The starting design is a 125-residue nanobody, modeled against an MmcQ/YjbR family DNA-binding protein from Bacillota. Its CDR3 loop supplies most of the interface, with help from CDR1 and a single salt bridge from CDR2. Every structure here is computed, and every binding outcome is a prediction drawn from those models.

The target: MNRNNFINYLQQEYICDVDYPWEKYPDYVVIRRRDNQKWFAGIFAIKGYQLGQDTNEPMDVVNLKCEPDLIPNLIRESGIYPAYHMNKQHWISMDIERYEDIEKLKMLVDMSYRLVGKK

The starting nanobody: QVQLQESGGGLVQAGGSLRLSCAASGRTFSFDAMGWFRQAPGKEREFVAAIDLSSGSTKYVDSVKGRFTISRDNSKNTVYLEMNSLKPEDTAVYYCGAMVELYSEKDSGILTEYWGQGTQVTVSS

A model of the two together, with the target as the first chain:
């Protein structure tokens, strides 16, 4: 799913706000729950080596909050990684464009939305 | 939307102590963690300490473990950094930061949403 289609999906499915909190990184966007203003999806334009890939090619990733017990198995899948610059015990990064199981991506987004609301 | 105000910096002799404060105002419900970073002249900003505002869980960079203590007062939306046994290499501008998730010990602060203006700590020999 490309970045713009993913953002549109989130805006259609969730009561949320789109925000660009980092002026130095204008391609870094967060999708916040409207009720508590905590973001449940962070979408970042990065390079593959920043997630330990052997490449300097650009990639769009989403950081999602996840149940800690699920993370060890999830990060074994292609396109799912330990989180970019966040607590790797609570968050994952997913390659939005290359990850093929769209229903699983949607399920993981829903988990993140729910978990961010619990605190 | 969110403002962070540091205080408590100053000049102190080696072996001395300082207590930094960071008061948050505005939409403070939009983040779950606060932390301290420092930047010495000519160096990059580095992680020092952080606290999860809900659980009280803390993280420290190795070089300050046993000397620095981070704490919180949620009724005042304030975190504190108690710095003991200060060394000249602790000299830096100390910045308060806030984010939706607890920092790690190697965090560069790149996903920190809100920063304070910084407070100078100078440790003389």
């Amino acid at each position: 799913m490309n970045r713009n289609n993913f953002i549109n999906y989130l805006q259609q499915e969730y009561i949320c706000d789109v925000d660009y909190p980092w002026e130095k990184y204008p391609d870094y966007v967060v999708i916040r729950r409207r009720d508590n203003q905590k973001w449940f999806a962070g979408i970042f334009a990065i390079k593959g080596y920043q997630l330990g890939q052997d490449t300097n090619e650009p990639m769009d990733v989403v950081n999602l909050k996840c149940e800690p017990d699920l993370i060890p198995n999830l990060i074994r899948e292609s396109g799912i990684y330990p989180a970019y610059h966040m607590n790797k015990q609570h968050w994952i990064s997913m390659d939005i464009e290359r990850y093929e199981d769209i229903e699983k991506l949607k399920m993981l987004v829903d988990m993140s939305y729910r978990l961010v609301g619990k605190k | 939307q969110v403002q962070l105000q540091e205080s408590g910096g100053g000049l102190v002799q080696a072996g001395g102590s300082l207590r930094l404060s960071c008061a948050a105002s505005g939409r403070t419900f939009s983040f779950d963690a606060m932390g301290w970073f420092r930047q010495a002249p000519g160096k990059e900003r580095e992680f020092v300490a952080a606290i999860d505002l809900s659980s009280g869980s803390t993280k420290y960079v190795d070089s300050v473990k046993g000397r620095f203590t981070i704490s919180r007062d949620n009724s005042k939306n304030t975190v504190y950094l108690e710095m003991n046994s200060l060394k000249p290499e602790d000299t830096a501008v100390y910045y308060c930061g806030a984010m939706v998730e607890l920092y790690s010990e190697k965090d560069s602060g790149i996903l920190t949403e809100y920063w304070g203006q910084g407070t100078q700590v100078t440790v003389s020999s």

Numbering runs sequentially along each chain, not by an antibody scheme. Each candidate is built on the reference, the best design so far, and compared with it.

What does replacing the binder's Leu111 with His and Glu113 with Gln do to affinity? It sharply reduces predicted affinity, leaving no reliable pose. In the reference, CDR3's Leu111 nestles among the target's Trp22, Tyr28, Phe44, His85 and Met86, while Glu113 forms a salt bridge with target Arg32. A polar ring in that greasy pocket and the lost charge are both plausible causes.

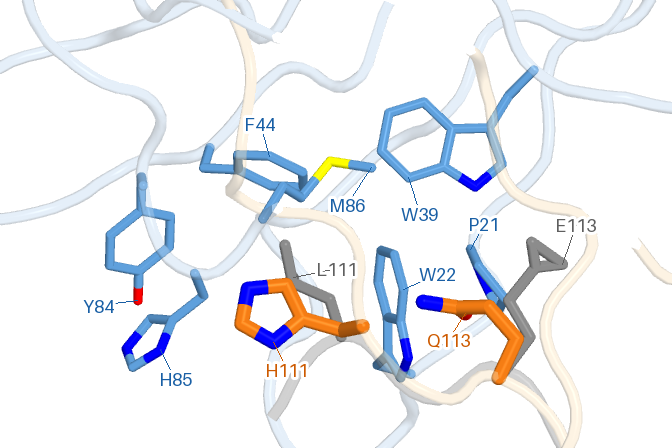
Leu111 to His and Glu113 to Gln, overlaid on the reference pose near target Trp22, Phe44 and Met86, with old side chains gray, new ones orange and target residues blue. Throughout, dashed lines are the polar contacts of just the one model drawn; the text follows the consensus of the predictions, so the two can differ.

Suppose the binder carried Asp52 to Asn and Thr112 to Glu. Would it bind more poorly? Yes, much more poorly, the prediction says, with no convincing complex. Neutral Asn cannot keep CDR2's salt bridge to target Lys119. Thr112 hydrogen-bonds to target Trp22 through its backbone, which a different side chain might disturb indirectly.

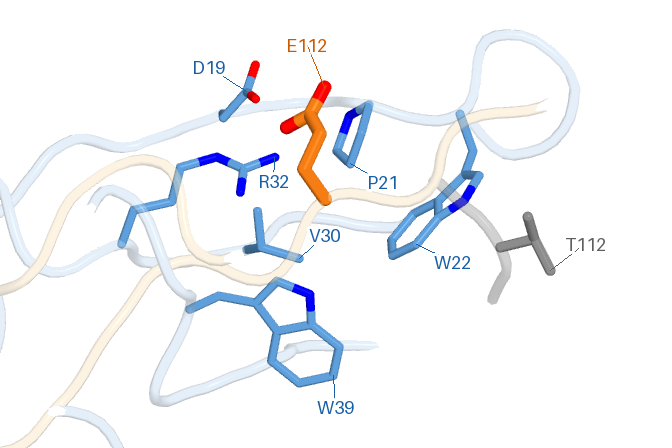
Thr112 to Glu, overlaid on the reference pose near target Asp19, Trp22 and Arg32.

After Tyr103 to Glu in CDR3, does the nanobody bind more or less avidly? Far less avidly, according to the model, which finds no dependable pose. Tyr103 has no steady contact with the target in this reference, so the contacts don't explain the loss.

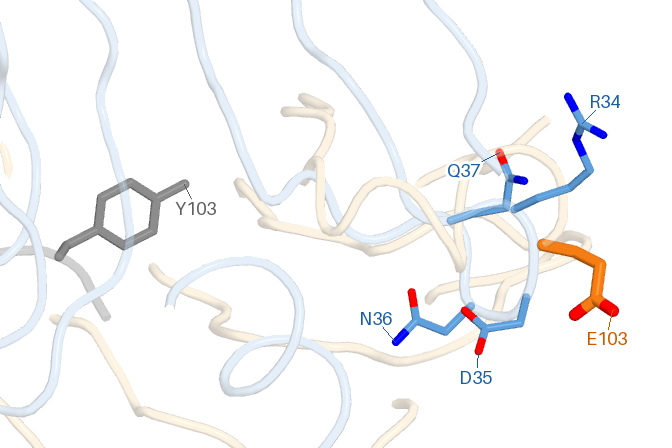
Tyr103 to Glu, overlaid on the reference pose near target Arg34, Asp35 and Asn36.

In which direction do Ser30 to Arg and Asp32 to Thr, both in CDR1, push binding? Steeply downward in the prediction, and the pose becomes uncertain. Ser30 rests against target Gln37, and Asp32 lies against target Lys38 and Lys119, pairing with the former. Removing an acid and adding a base probably suits this positive patch badly.

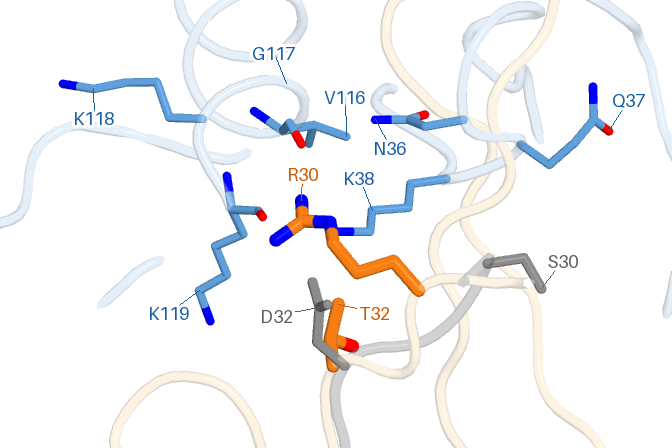
Ser30 to Arg and Asp32 to Thr, overlaid on the reference pose near target Gln37, Lys38 and Lys119.

What do Phe29 to Ser in CDR1 and Glu101 to Asp in CDR3 do to affinity? They raise predicted affinity greatly, and this candidate becomes the reference. Phe29 leans on target Asn36 and Gln37, whereas Ser29 hydrogen-bonds to the Asn36 backbone. Glu101 touches target Met86, Asn87, His90 and Trp91, with hydrogen bonds to Asn87 and His90. The shorter Asp101 instead forms a salt bridge with target Lys65 and both touches and hydrogen-bonds to Trp91. Better-placed polar groups may be the reason, though the credit cannot be divided.

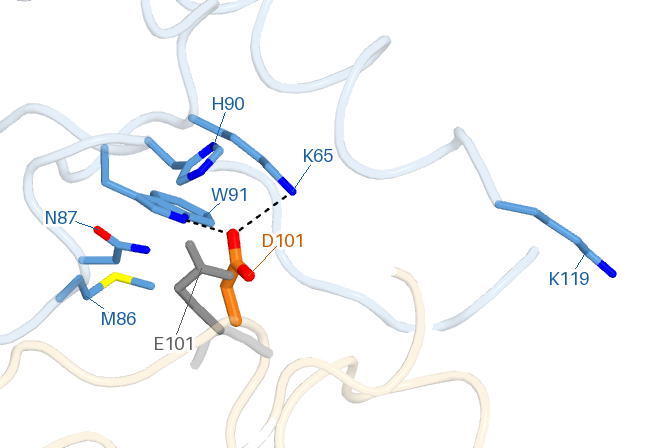
Glu101 to Asp, with target Lys65, Asn87, His90 and Trp91.

Suppose CDR3 had Ser108 to Asp and Ile110 to Phe. Would binding be poorer? Yes, the model makes it far poorer. Asp108 only grazes target His85, just as Ser108 does. Phe110 keeps the isoleucine's contacts with target Tyr25 and His85 and adds Tyr28 and Tyr84. Touching more is evidently not enough: the ring may crowd the site, or the new charge may be unwelcome.

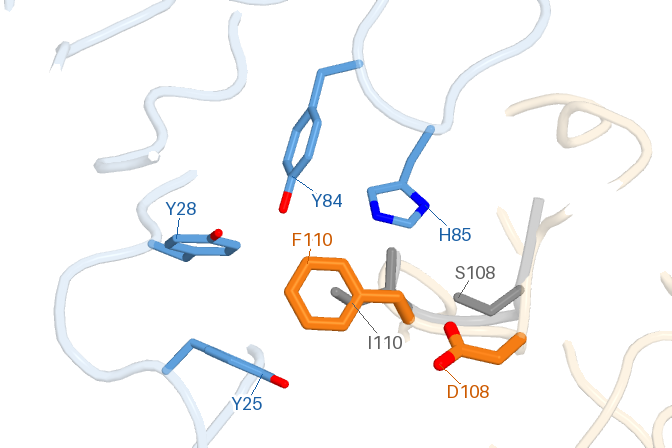
Ser108 to Asp and Ile110 to Phe, with target Tyr25, Tyr28, Tyr84 and His85.

With Val100 to Ile and Leu102 to Phe in CDR3, is binding more or less avid? More avid, the prediction suggests, and both replacements are carried forward. Ile100 retains valine's packing against target Lys38, Trp39 and Trp91 and also reaches Met86. Phe102 only brushes Met86 and Asn87, losing the backbone hydrogen bond that Leu102 makes with Asn87. Fuller packing at position 100 is a tempting explanation, but neither change is tested alone.

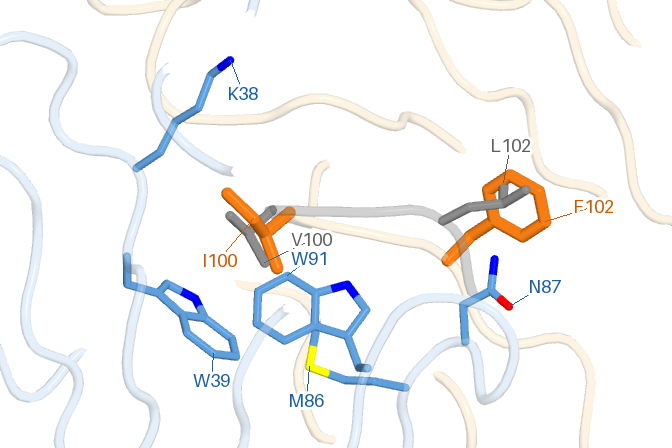
Val100 to Ile and Leu102 to Phe, with target Trp39, Met86, Asn87 and Trp91.

Which way do the binder's Asp32 to Phe and Asp101 to Phe push binding? Far downward in the model, with no trustworthy pose. Asp32 pairs with target Lys38, while Asp101 now sits against target Asn87 and Trp91, hydrogen-bonding to the latter. Bulky, nonpolar rings can supply neither the salt bridge nor the hydrogen bond.

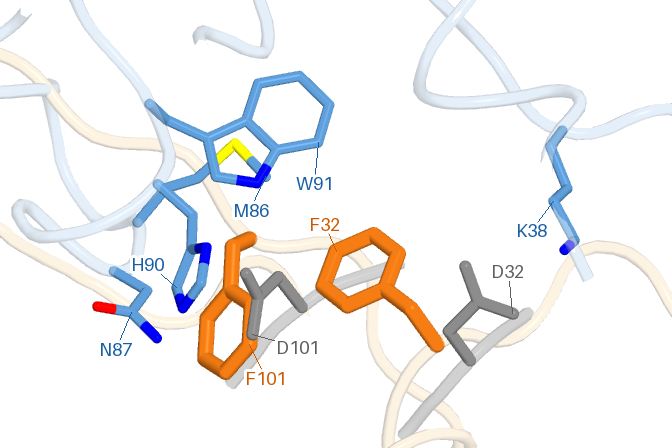
Asp32 to Phe and Asp101 to Phe, overlaid on the reference pose near target Lys38, Asn87 and Trp91.

What happens to affinity with Arg27 to Lys in CDR1 and Tyr114 to Asn in CDR3? Predicted affinity falls. Arg27 lies along target Gln37 and hydrogen-bonds to it, but Lys27 hardly reaches it, so keeping the charge does not keep the contact. Asn114 loses tyrosine's faint touch on target Arg32. The binder's Glu113 also comes against target Pro21 and close to Asp19, whose like charge may repel it.

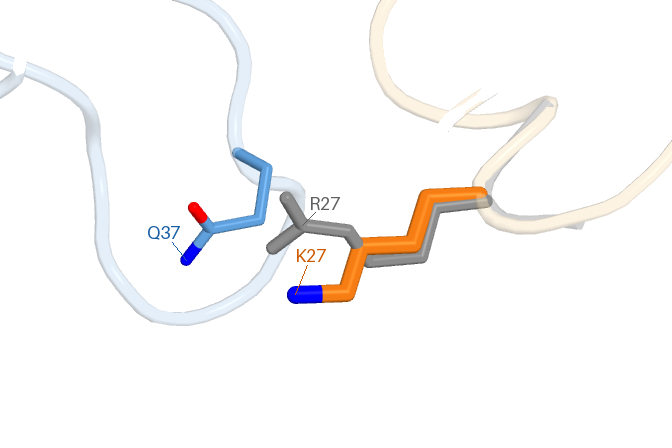
Arg27 to Lys, with target Gln37.

Suppose Tyr103 to Glu were made in the current reference. Would this be a poorer binder? No, a better one by prediction, and it becomes the reference. Tyr103 now lies against target His85 and Met86. Glu103 keeps both contacts and adds a hydrogen bond to His85 and a salt bridge to target Lys88. The same replacement hurts the starting design badly, so the intervening changes have probably brought this position within reach of useful partners.

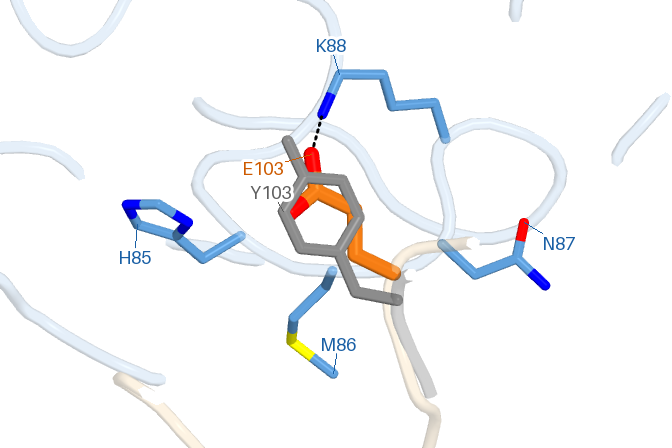
Tyr103 to Glu, with target His85, Met86 and Lys88.

After the binder's Tyr114 to Asp, is the target held more or less avidly? Much less avidly in the prediction, which settles on no clear pose. Tyr114 only skims target Arg32, where an acid might seem welcome, so its contacts offer little explanation. Both candidates that remove this ring do worse, hinting that it may support the loop's shape.

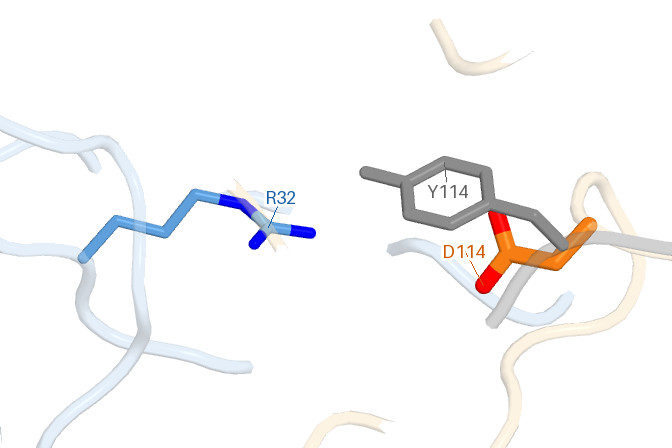
Tyr114 to Asp, overlaid on the reference pose near target Arg32.

In which direction do Ser108 to Thr and Glu113 to Gln move the nanobody's binding? Sharply downward, as computed, without a credible pose. Ser108 now hydrogen-bonds to target His85. Glu113 rests on target Trp22, hydrogen-bonds to Trp39 and pairs with Arg32. Gln is similar in shape but uncharged, making that salt bridge a likely casualty, though threonine's extra methyl could also interfere.

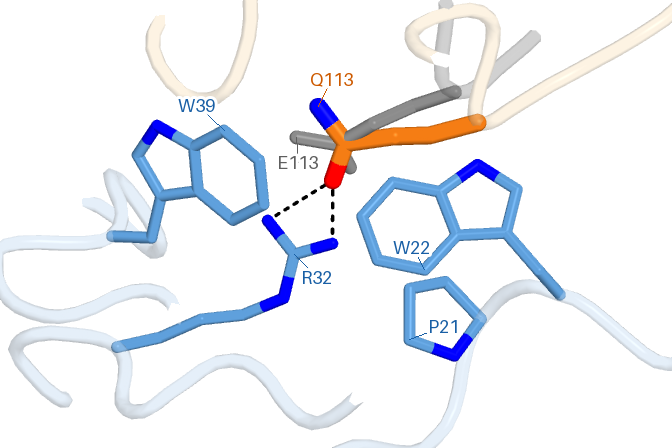
Glu113 to Gln, with target Trp22, Arg32 and Trp39.

What do Phe31 to Ile in CDR1 and Thr112 to Asp in CDR3 do to affinity? They cut predicted affinity heavily and leave the pose in doubt. Phe31 has only a glancing contact with target Lys38, and Thr112 makes its backbone bond to Trp22. Both candidates with an acid at 112 fare badly, perhaps because target Asp19 is nearby, but each carries a second replacement.

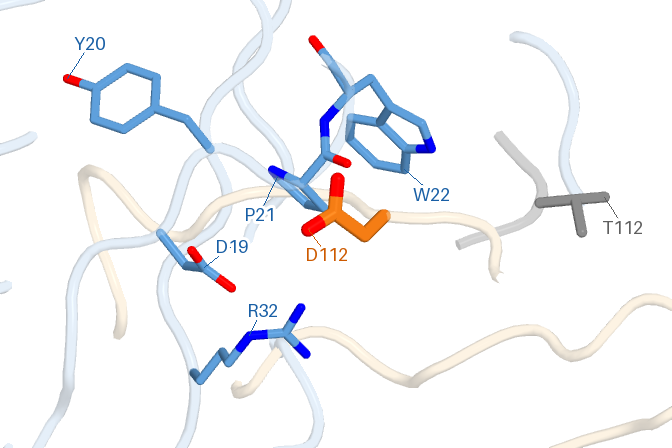
Thr112 to Asp, overlaid on the reference pose near target Asp19, Pro21 and Trp22.

Suppose the binder had Glu103 to Tyr and Glu113 to Met. Would it bind more poorly? Yes, the modeled loss is large. Tyr103 gives up the bonds to target His85 and Lys88 and merely brushes His85. Met113 stays loosely beside target Trp22, Arg32 and Trp39, without the salt bridge or hydrogen bond. The earlier comparison at 103 suggests that restoring tyrosine accounts for some of the drop.

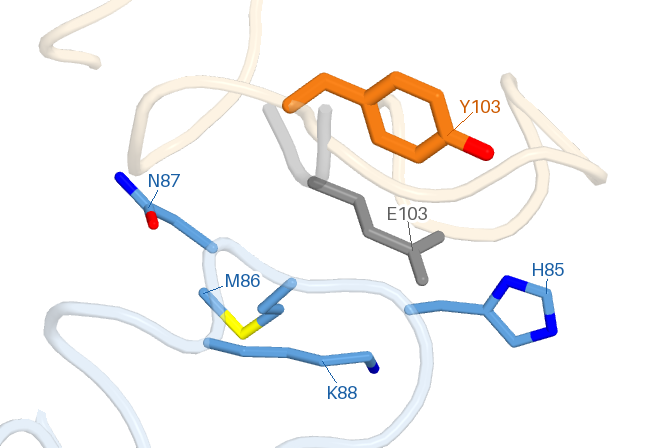
Glu103 to Tyr, with target His85, Met86 and Lys88.

With Leu111 to Met and Glu113 to Tyr in CDR3, is binding more or less avid? Far less avid, it seems from the prediction, and no pose is well supported. Met is hydrophobic but may fill the target's pocket around Trp22 and Phe44 less snugly than branched Leu. Tyr113, like Gln and Met there, lacks a charge to offer target Arg32.

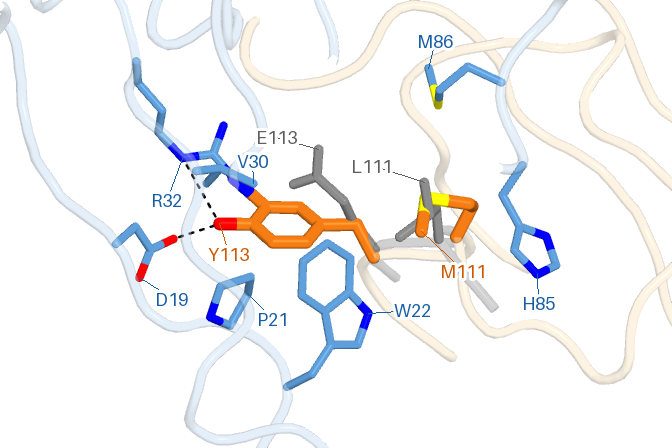
Leu111 to Met and Glu113 to Tyr, with target Trp22, Arg32, His85 and Met86.

Where do Lys59 to Tyr in CDR2 and Phe102 to Ser in CDR3 push binding? A long way down in the model, with no reliable arrangement of the complex. Both original residues make only slight contact with target Asn87, which does little to explain so large a change.

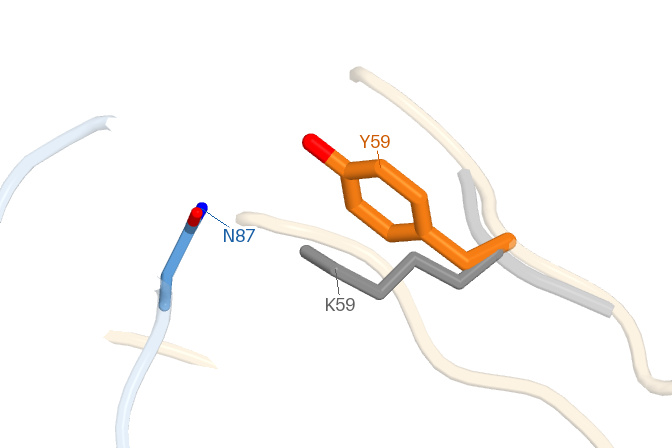
Lys59 to Tyr, overlaid on the reference pose near target Asn87.

The best design overall combines Phe29 to Ser, Val100 to Ile, Glu101 to Asp, Leu102 to Phe and Tyr103 to Glu. It is predicted to bind far better than the start, with a confidently modeled interface.

Its sequence: QVQLQESGGGLVQAGGSLRLSCAASGRTSSFDAMGWFRQAPGKEREFVAAIDLSSGSTKYVDSVKGRFTISRDNSKNTVYLEMNSLKPEDTAVYYCGAMIDFESEKDSGILTEYWGQGTQVTVSS

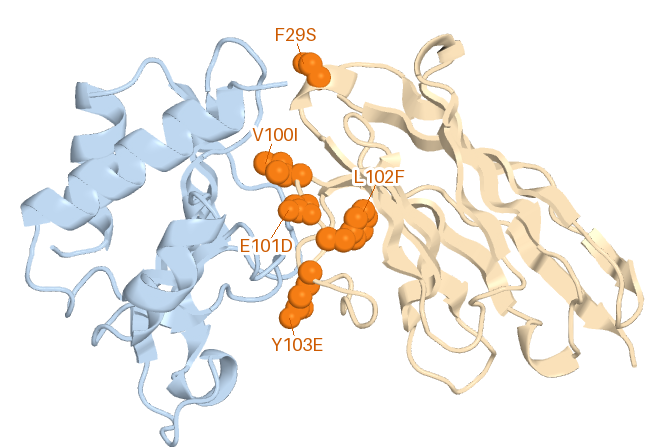
The whole final complex, with the target pale blue, the binder pale orange and the side chains that differ from the start as orange spheres.

For this target, the predictions favor a CDR3 that combines aliphatic packing with well-placed acids. The binder's Leu111 fills the pocket around target Trp22, Tyr28 and Phe44, Ile110 lies on Tyr25 and His85, and Ile100 meets Trp39, Met86 and Trp91. Binder Glu113, Glu103 and Asp32 pair with target Arg32, Lys88 and Lys38 respectively, while the short Asp101 ends up hydrogen-bonded to Asn87. Binder Arg27, Ser29 and Ser108 add hydrogen bonds to target Gln37, Asn36 and His85, and the backbone of Thr112 holds Trp22.

The predictions discourage neutralizing those acids, replacing Leu111, enlarging Ile110 or putting an acid at 112, though most of that evidence comes from paired replacements. They also favor keeping Tyr114, despite its slight contact. An added acid helps where the modeled loop can present it to a partner, as Glu103 does to target Lys88.